Researcher: The target is a bacterial PI-PLC Y-box domain-containing protein, possibly just one domain: MDFNKKLMFEYKNYKGEVSLRHVYPQGIRYGSTEWHPEEQWLLKAWDYAKGDYREFAMKDILEFM

The starting design is an antibody Fv, numbered sequentially along each chain: VH: QVQLVQSGAEVKKPGSSVKVSCKASGGSISKFIISWVRQAPGQGLEWMGWIFLKFNDTNYAQKFQGRVIITADESSNTAYMELNSLKSEDTAVYYCAKSTVVASDDGGLGLSLLLDIWGQGTMVTVSS VL: DIVLTQTPLSLPVSLGDQASISCRSSQSLLYKYSPTLLHWYLQKPGQSPKLLIYKASERASGVPDRFSGSGSGTDFTLKISRVEAEDLGVYFCSQQIFLTPGTFGAGTKLELK

Co-folded model of the target and the binder:
């Protein structure tokens, strides 16, 4: 994973919907969120579509483009 | 209102480099995605690349990869495009444009940069 | 690489005519069920290009309603219901889906007969 460039990946959201995400990666952490109480690897990234930071469960990243 | 003002026309020799500036007003350039587009005389538009200044994230068209460098300076509110190893075919008007991200209506499956505010253009002439 | 083919390359008109400009992509721009991210720009003589239509059919701010866009997938159309002198210039279609640098059509010059 290159933290110096935009990434593009298919992502499965909490509803099971798959969408393409365009992000600028910031880092990874092992932890939990309100929606994923079990600890897991999370990608923190700037989401270009939302114009804000998001955390993505790495297990839900289906394919990098 | 956001405005983009570019540096003046340049005449260059083959093999040299040019660096065109694009100064923003009416907003902080650090919040913008700035695209660079050129137009050879009598020709269509050609997208060169873009920069998102927040992260200095750049993406270059394959044709220009290795020859173009897009940078920005937040303190002067200015973006730059440098094109190296100039050839006569690089004679063109070079535009900067502020880009707005738009997504498809169905949840962001595709994203596009909308070039909604353009600079006035900079003529670069490459001749011996 | 996605190629956008515009037709016609030159469109002579009289003021008041209806005009229609076509843009065809070499690949479908429809990703799953979404409207195509296909945009139109107008470059008037001696000026920078200006955004006219985005997402195939949405008019940019300040664009008169005589301009309309339509299409999806591979075939897109820009129509001007009644051409005015200020509409003369070169129309470019443009596409970009993945935030990689996109492409432009070669342009259609709308000009007086």
């Amino acid at each position: 994973m290159d933290f110096n460039k935009k990434l593009m990946f298919e992502y499965k959201n909490y509803k099971g919907e798959v969408s393409l995400r365009h992000v600028y990666p910031q880092g990874i952490r092992y932890g939990s969120t309100e929606w994923h109480p079990e600890e897991q690897w999370l990608l923190k990234a700037w989401d270009y579509a939302k114009g804000d930071y998001r955390e993505f469960a790495m297990k839900d990243i289906l394919e990098f483009m | 209102q956001v405005q983009l003002v570019q540096s003046g026309a340049e005449v260059k020799k083959p093999g040299s480099s040019v660096k065109v500036s694009c100064k923003a007003s009416g907003g902080s350039i650090s919040k913008f995605i700035i695209s660079w587009v050129r137009q050879a005389p009598g020709q269509g538009l050609e997208w060169m690349g873009w920069i998102f200044l927040k992260f200095n994230d750049t993406n270059y068209a394959q044709k220009f990869q290795g020859r173009v460098i897009i940078t920005a300076d937040e303190s002067s509110n200015t973006a730059y495009m440098e094109l190296n190893s100039l050839k006569s075919e690089d004679t063109a008007v070079y535009y900067c444009a502020k880009s707005t991200v738009v997504a498809s209506d169905d949840g962001g499956l595709g994203l596009s940069l909308l070039l909604d505010i353009w600079g006035q253009g900079t003529m670069v002439t490459v001749s011996s | 690489d996605i190629v956008l083919t515009q037709t016609p390359l030159s469109l002579p008109v009289s003021l008041g005519d209806q005009a229609s400009i076509s843009c065809r992509s070499s690949q479908s721009l429809l990703y799953k069920y979404s409207p195509t991210l296909l945009h139109w720009y107008l470059q008037k003589p001696g000026q920078s290009p200006k955004l006219l239509i985005y997402k195939a059919s949405e008019r940019a701010s300040g664009v008169p309603d005589r301009f309309s866009g339509s299409g999806s997938g591979t075939d897109f159309t820009l129509k001007i219901s009644r051409v005015e002198a200020e509409d003369l210039g070169v129309y470019f279609c443009s596409q970009q889906i993945f935030l990689t640098p996109g492409t432009f059509g070669a342009g259609t010059k709308l000009e007086l007969k």

How does it sit?

Modeller: Every structure and binding outcome here is computed, with nothing measured. Heavy-chain CDR-H2 covers an aromatic patch formed by target Tyr24, Trp46, Tyr48 and Tyr53. CDR-H3 reaches target Ser19, His22, Tyr48 and Ala49, while light-chain CDR-L3 lies over target Lys6, Met8, Leu20, His22 and Tyr48. This design is the first baseline.

Researcher: Assume heavy-chain K54G and L109Y are introduced. Is binding predicted to drop?

Modeller: Yes, it's predicted to drop. Heavy-chain Lys54 rests against target Trp46, and heavy-chain Leu109 against target Ser19. Glycine removes a side chain and tyrosine adds bulk, but the variant has no reliable pose, and either could be responsible.

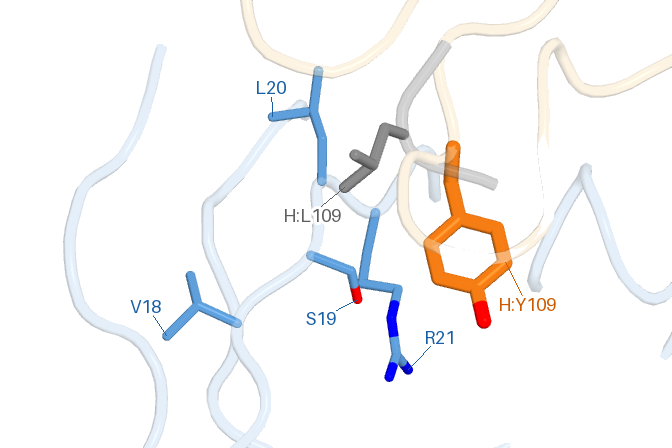
Heavy-chain L109Y near target Ser19 and Leu20, with the old side chain gray, the new one orange and target residues blue. These views use one predicted model apiece and draw its polar contacts as dashes; the description keeps to bonds found in a majority of the models.

Researcher: Is binding lost with heavy-chain F55Y?

Modeller: Yes, predicted binding declines sharply. Heavy-chain Phe55 nestles among target Tyr24, Gln26, Trp46 and Tyr53. The variant cannot be placed confidently, but tyrosine adds only a hydroxyl, suggesting this site lacks room or a polar partner for it.

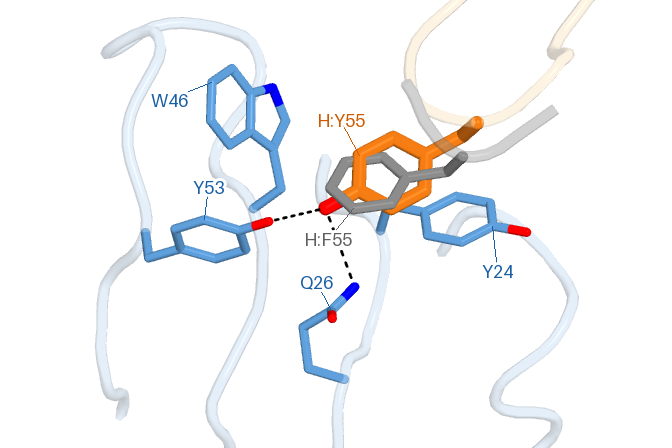
Heavy-chain F55Y among target Tyr24, Gln26, Trp46 and Tyr53.

Researcher: Do heavy-chain K54F and light-chain K32L sacrifice binding strength?

Modeller: Yes, much predicted strength is sacrificed, and the pose becomes uncertain. In the baseline, heavy-chain Lys54 meets target Trp46, while light-chain Lys32 grazes target Glu10 and Val18. Trading two positive charges for hydrophobic groups may hurt, though their effects can't be separated.

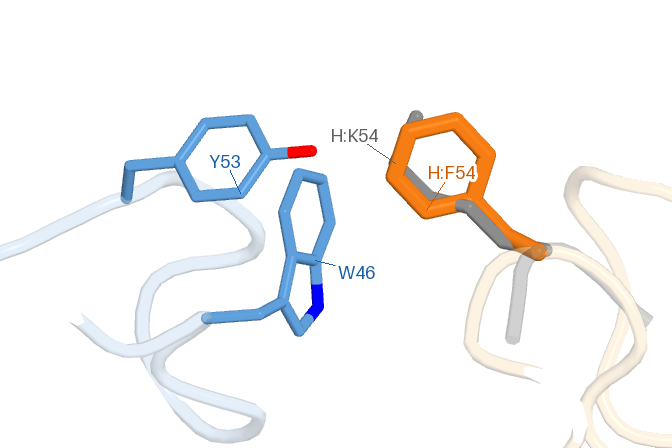
Heavy-chain K54F, overlaid on the baseline pose, near target Trp46 and Tyr53.

Researcher: What's heavy-chain K54F likely to do alongside heavy-chain I33L?

Modeller: Likely diminish binding, with no dependable pose predicted. Heavy-chain Ile33 leans on target Tyr48, and leucine's different branching might spoil that fit. K54F is again paired, so its share is unknown.

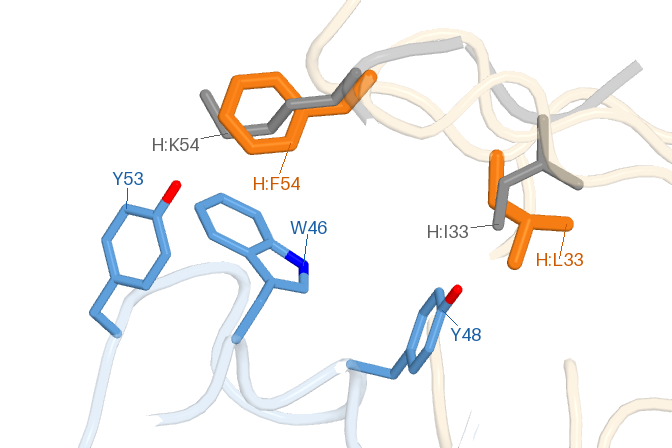
Heavy-chain K54F and I33L near target Trp46, Tyr48 and Tyr53.

Researcher: Assume heavy-chain D57P is introduced. Is binding predicted to drop?

Modeller: Yes, it's predicted to drop steeply. Heavy-chain Asp57 hydrogen-bonds to target Tyr48 and touches target Lys6 and Tyr24. The new contacts are unresolved, but proline's side chain cannot make that bond and may distort the loop.

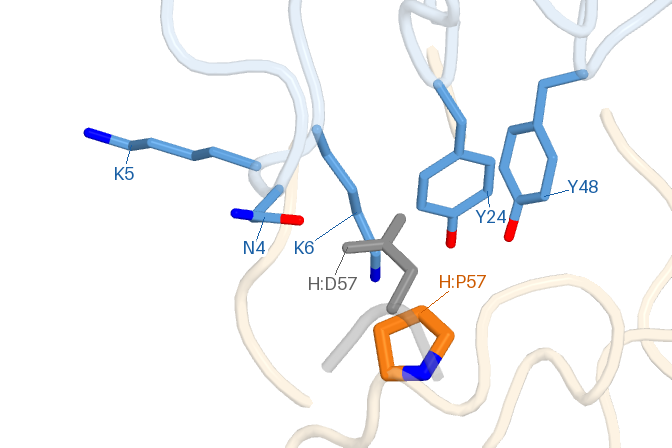
Heavy-chain D57P near target Lys6, Tyr24 and Tyr48.

Researcher: Is binding lost with heavy-chain D57N?

Modeller: Yes, modelled binding declines, though less than with proline, and no clear pose emerges. Asparagine keeps aspartate's size but drops its charge. The carboxylate may therefore matter, as a stronger acceptor for target Tyr48 or a counterweight to target Lys6.

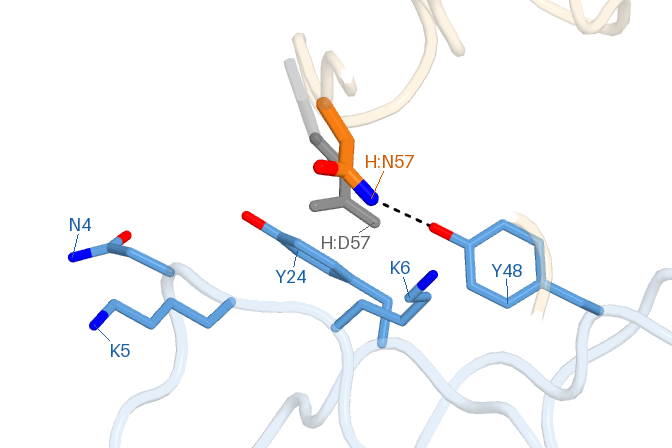
Heavy-chain D57N near target Lys6, Tyr24 and Tyr48.

Researcher: Does light-chain L99Y sacrifice binding strength?

Modeller: Yes, predicted strength is sacrificed. Light-chain Leu99 fits against target Lys6, His22 and Tyr48. A larger, rigid ring may crowd them, although its placement is uncertain.

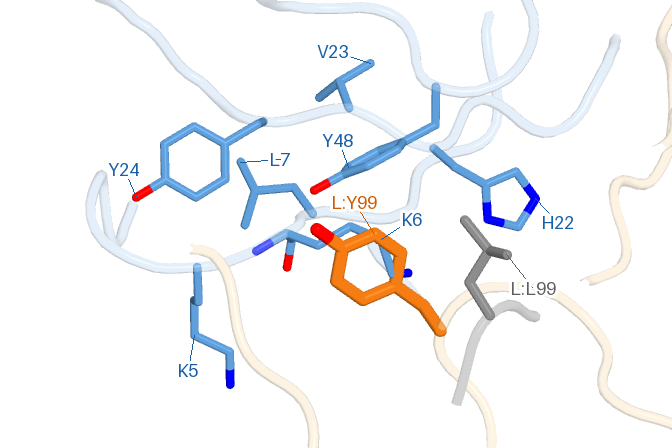
Light-chain L99Y, overlaid on the baseline pose, near target Lys6, His22 and Tyr48.

Researcher: What's light-chain K32F likely to do to binding?

Modeller: It's expected to diminish it. Light-chain Lys32 only brushes target Glu10 and Val18, and the variant has no settled pose, so contacts explain little. Losing attraction to the glutamate is one possibility.

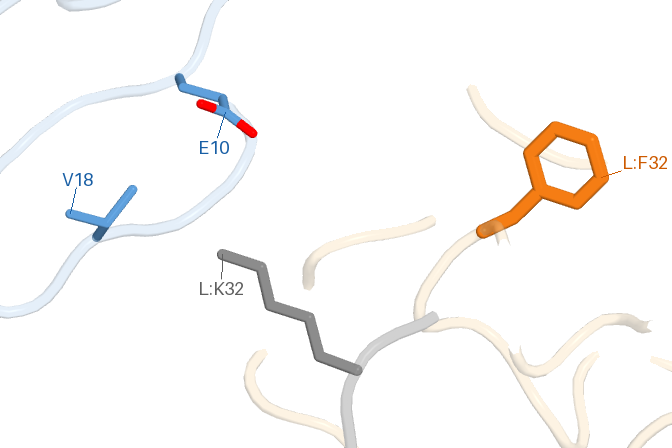
Light-chain K32F, overlaid on the baseline pose, near target Glu10 and Val18.

Researcher: Assume heavy-chain D57S and light-chain I97V come together. Is binding predicted to drop?

Modeller: Yes, it's predicted to drop, with no trustworthy pose. Serine is short and neutral, so it may poorly replace aspartate's bond to target Tyr48. Light-chain Ile97 merely skims target His22, but shortening it could contribute.

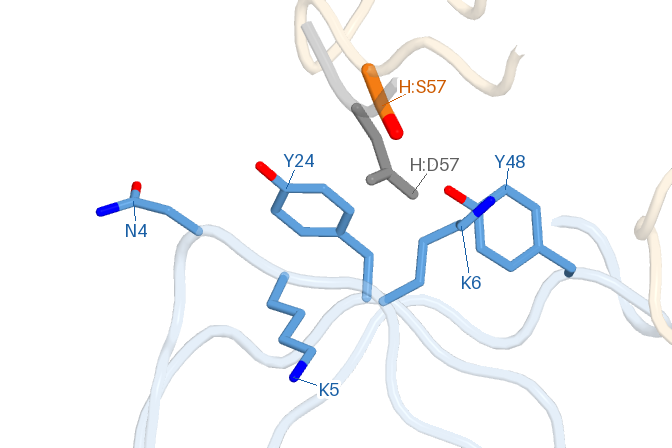
Heavy-chain D57S near target Lys6, Tyr24 and Tyr48.

Researcher: Is binding lost with heavy-chain F55S and light-chain F98V?

Modeller: Yes, computed binding declines greatly, and the pose is unresolved. Heavy-chain Phe55 occupies the aromatic patch, while light-chain Phe98 covers target Met8, Leu20 and His22. Removing both rings probably strips hydrophobic contact from two areas at once.

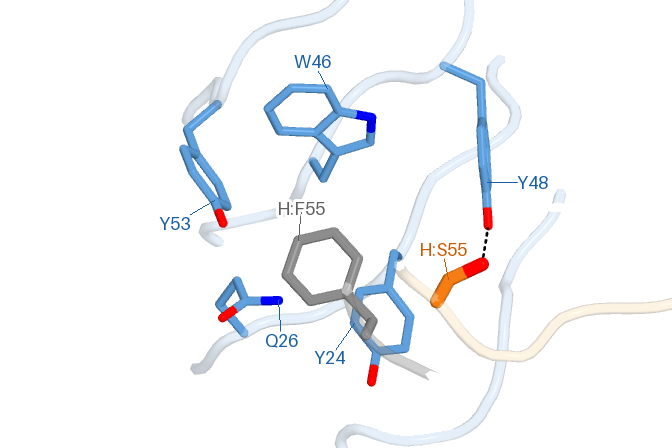
Heavy-chain F55S among target Tyr24, Gln26, Trp46 and Tyr53.

Researcher: Do heavy-chain F52Y and L109R sacrifice binding strength?

Modeller: No, predicted strength is roughly preserved. Heavy-chain Tyr52 keeps the ring contacts with target Trp46 and Tyr48, and heavy-chain Arg109 lies against target Ser19 as leucine does. With no gain, the starting design remains the baseline.

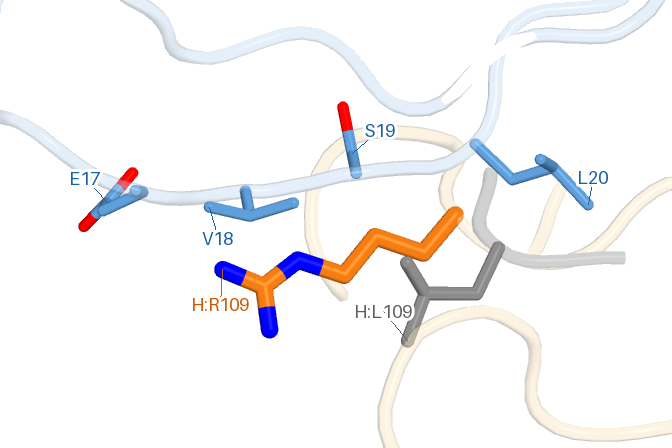
Heavy-chain L109R near target Val18, Ser19 and Leu20.

Researcher: What's heavy-chain G108H likely to do to binding?

Modeller: It's predicted to enhance it. Heavy-chain Gly108 hardly reaches target Leu20, whereas histidine forms a backbone-to-backbone hydrogen bond with that strand residue. Replacing flexible glycine may steady CDR-H3 against the strand. This becomes the baseline.

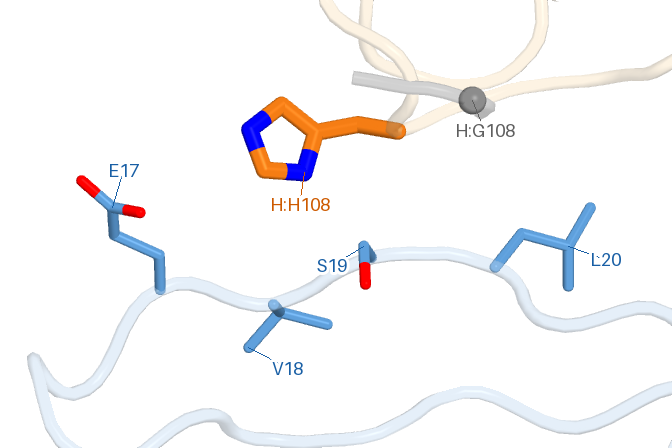
Heavy-chain G108H near target Val18, Ser19 and Leu20.

Researcher: Assume heavy-chain T100R and L109S are added. Is binding predicted to drop?

Modeller: No, it's predicted to rise, and both carry forward. In the baseline, heavy-chain Leu109 only grazes target Leu20 and His22. Serine sits against Leu20 and hydrogen-bonds to its backbone, while serine's own backbone bonds to His22. Heavy-chain His108 also gains contact with target Arg21, light-chain Tyr33 with target Ser19, and light-chain Phe98 with target His22.

A small polar residue plausibly lets the loop settle closer. Heavy-chain position 100 has no stable target contact before or after, but T100R could help indirectly.

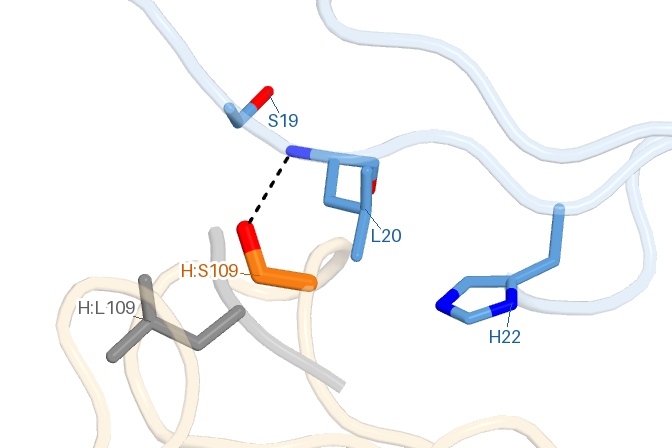
Heavy-chain L109S near target Ser19, Leu20 and His22.

Researcher: Is binding lost with heavy-chain F52H and S109V?

Modeller: Yes, predicted binding declines sharply, leaving no reliable pose. Valine lacks the hydroxyl that bonds to target Leu20, and histidine offers target Trp46 and Tyr48 a smaller, more polar ring. Either substitution could be costly.

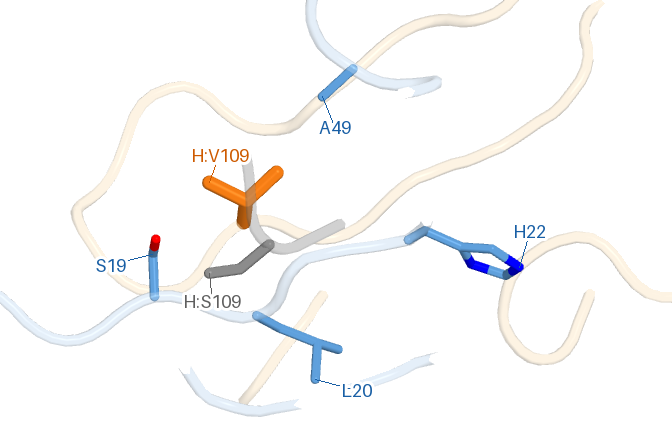
Heavy-chain S109V near target Ser19, Leu20 and His22.

Researcher: Do heavy-chain D57R and H108L sacrifice binding strength?

Modeller: Yes, modelled strength falls a long way, and the variant cannot be placed. Arginine reverses the charge of the aspartate bonded to target Tyr48, while leucine replaces the ring lying on target Ser19 and Arg21. Earlier trials cast suspicion on D57R, but this one doesn't isolate it.

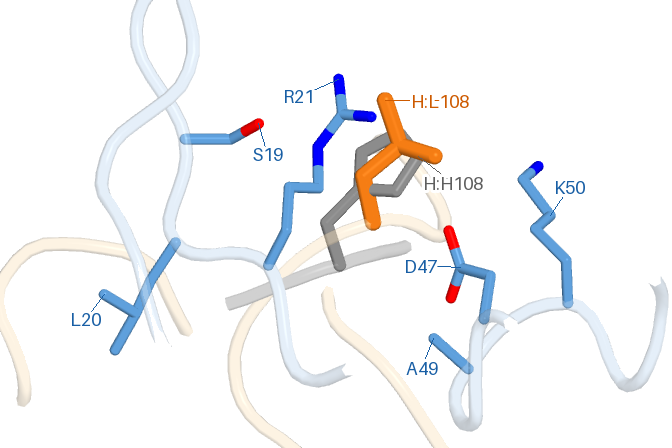
Heavy-chain H108L near target Ser19, Leu20 and Arg21.

Researcher: What are heavy-chain L53G and light-chain Y31H likely to do to binding?

Modeller: They're expected to enhance it, and both join the baseline. Light-chain Tyr31 hydrogen-bonds to target Glu10 in the starting design, but by now neither position holds a steady target contact, before or after substitution. The contacts don't explain this gain.

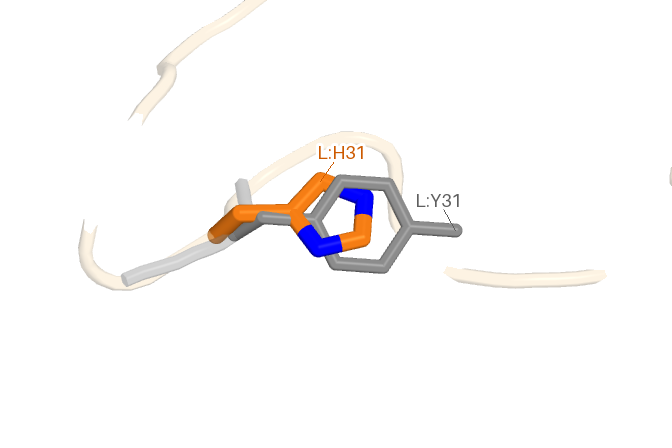
Light-chain Y31H, with no target residue close enough to draw.

Researcher: Assume heavy-chain G107A is introduced. Is binding predicted to drop?

Modeller: Yes, it's predicted to drop. Heavy-chain Gly107 lightly touches target Ala49 and Lys50. Alanine brushes target Ser19 instead, and neighbouring heavy-chain His108 loses its hold on target Ser19 and Arg21. The loop may need glycine's backbone freedom here.

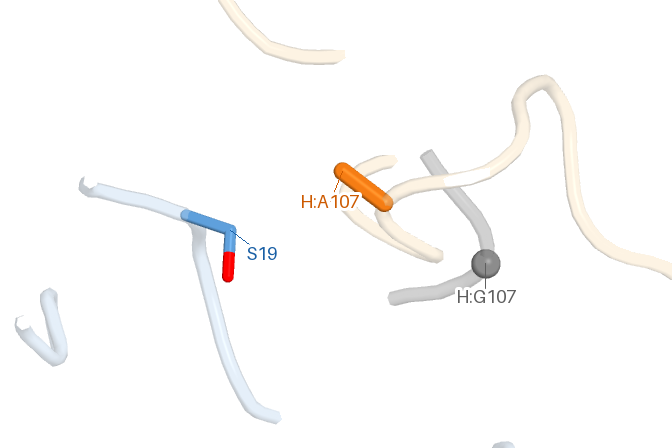
Heavy-chain G107A near target Ser19.

Researcher: Is binding lost with light-chain K32S and L99P?

Modeller: No, predicted binding is about preserved, and the baseline stays. Serine gives up a faint contact with target Glu10, so lysine's charge seems dispensable in this combination. Proline keeps target Lys6 but loses target Tyr48, which light-chain Phe98 picks up while leaving target Met8 and Leu20. Light-chain Tyr33 also loses target Val18, so the contacts rearrange without a net benefit.

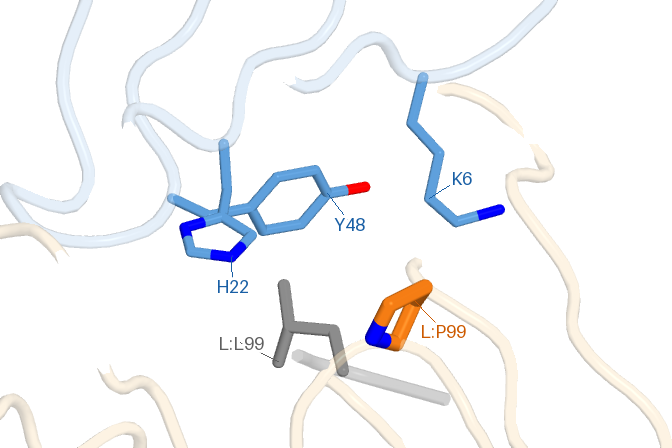
Light-chain L99P near target Lys6, His22 and Tyr48.

Researcher: Which design comes out best overall?

Modeller: The one carrying heavy-chain L53G, T100R, G108H and L109S with light-chain Y31H. Its predicted binding is far better than the starting design's, with moderate confidence in the interface. Its sequence is: VH: QVQLVQSGAEVKKPGSSVKVSCKASGGSISKFIISWVRQAPGQGLEWMGWIFGKFNDTNYAQKFQGRVIITADESSNTAYMELNSLKSEDTAVYYCAKSRVVASDDGHSGLSLLLDIWGQGTMVTVSS VL: DIVLTQTPLSLPVSLGDQASISCRSSQSLLHKYSPTLLHWYLQKPGQSPKLLIYKASERASGVPDRFSGSGSGTDFTLKISRVEAEDLGVYFCSQQIFLTPGTFGAGTKLELK

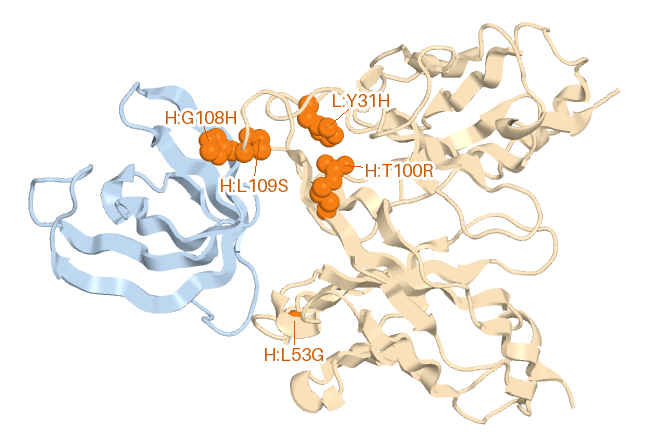
The final complex, with the target pale blue, the binder pale orange and side chains that differ from the start as orange spheres.

Researcher: So what does this target want from a binder?

Modeller: The predictions favor rings against its aromatic patch: phenylalanine at heavy-chain 55, and phenylalanine or perhaps tyrosine at heavy-chain 52, with heavy-chain Asp57 bonding to target Tyr48. Along target Ser19 to His22, they favor flexible heavy-chain Gly107, histidine at 108 and, on paired evidence, a small hydroxyl-bearing serine at 109.

Heavy-chain Ile33, Trp50 and Leu111 and light-chain Phe98 and Leu99 supply hydrophobic contact, while light-chain Tyr33 hydrogen-bonds to target Glu10.

The predictions argue against tyrosine at heavy-chain 55, losing the charge at heavy-chain 57, alanine at heavy-chain 107, and aromatic bulk at light-chain 32 or 99. Replacing heavy-chain Lys54 also looks unfavorable, though only paired substitutions support that.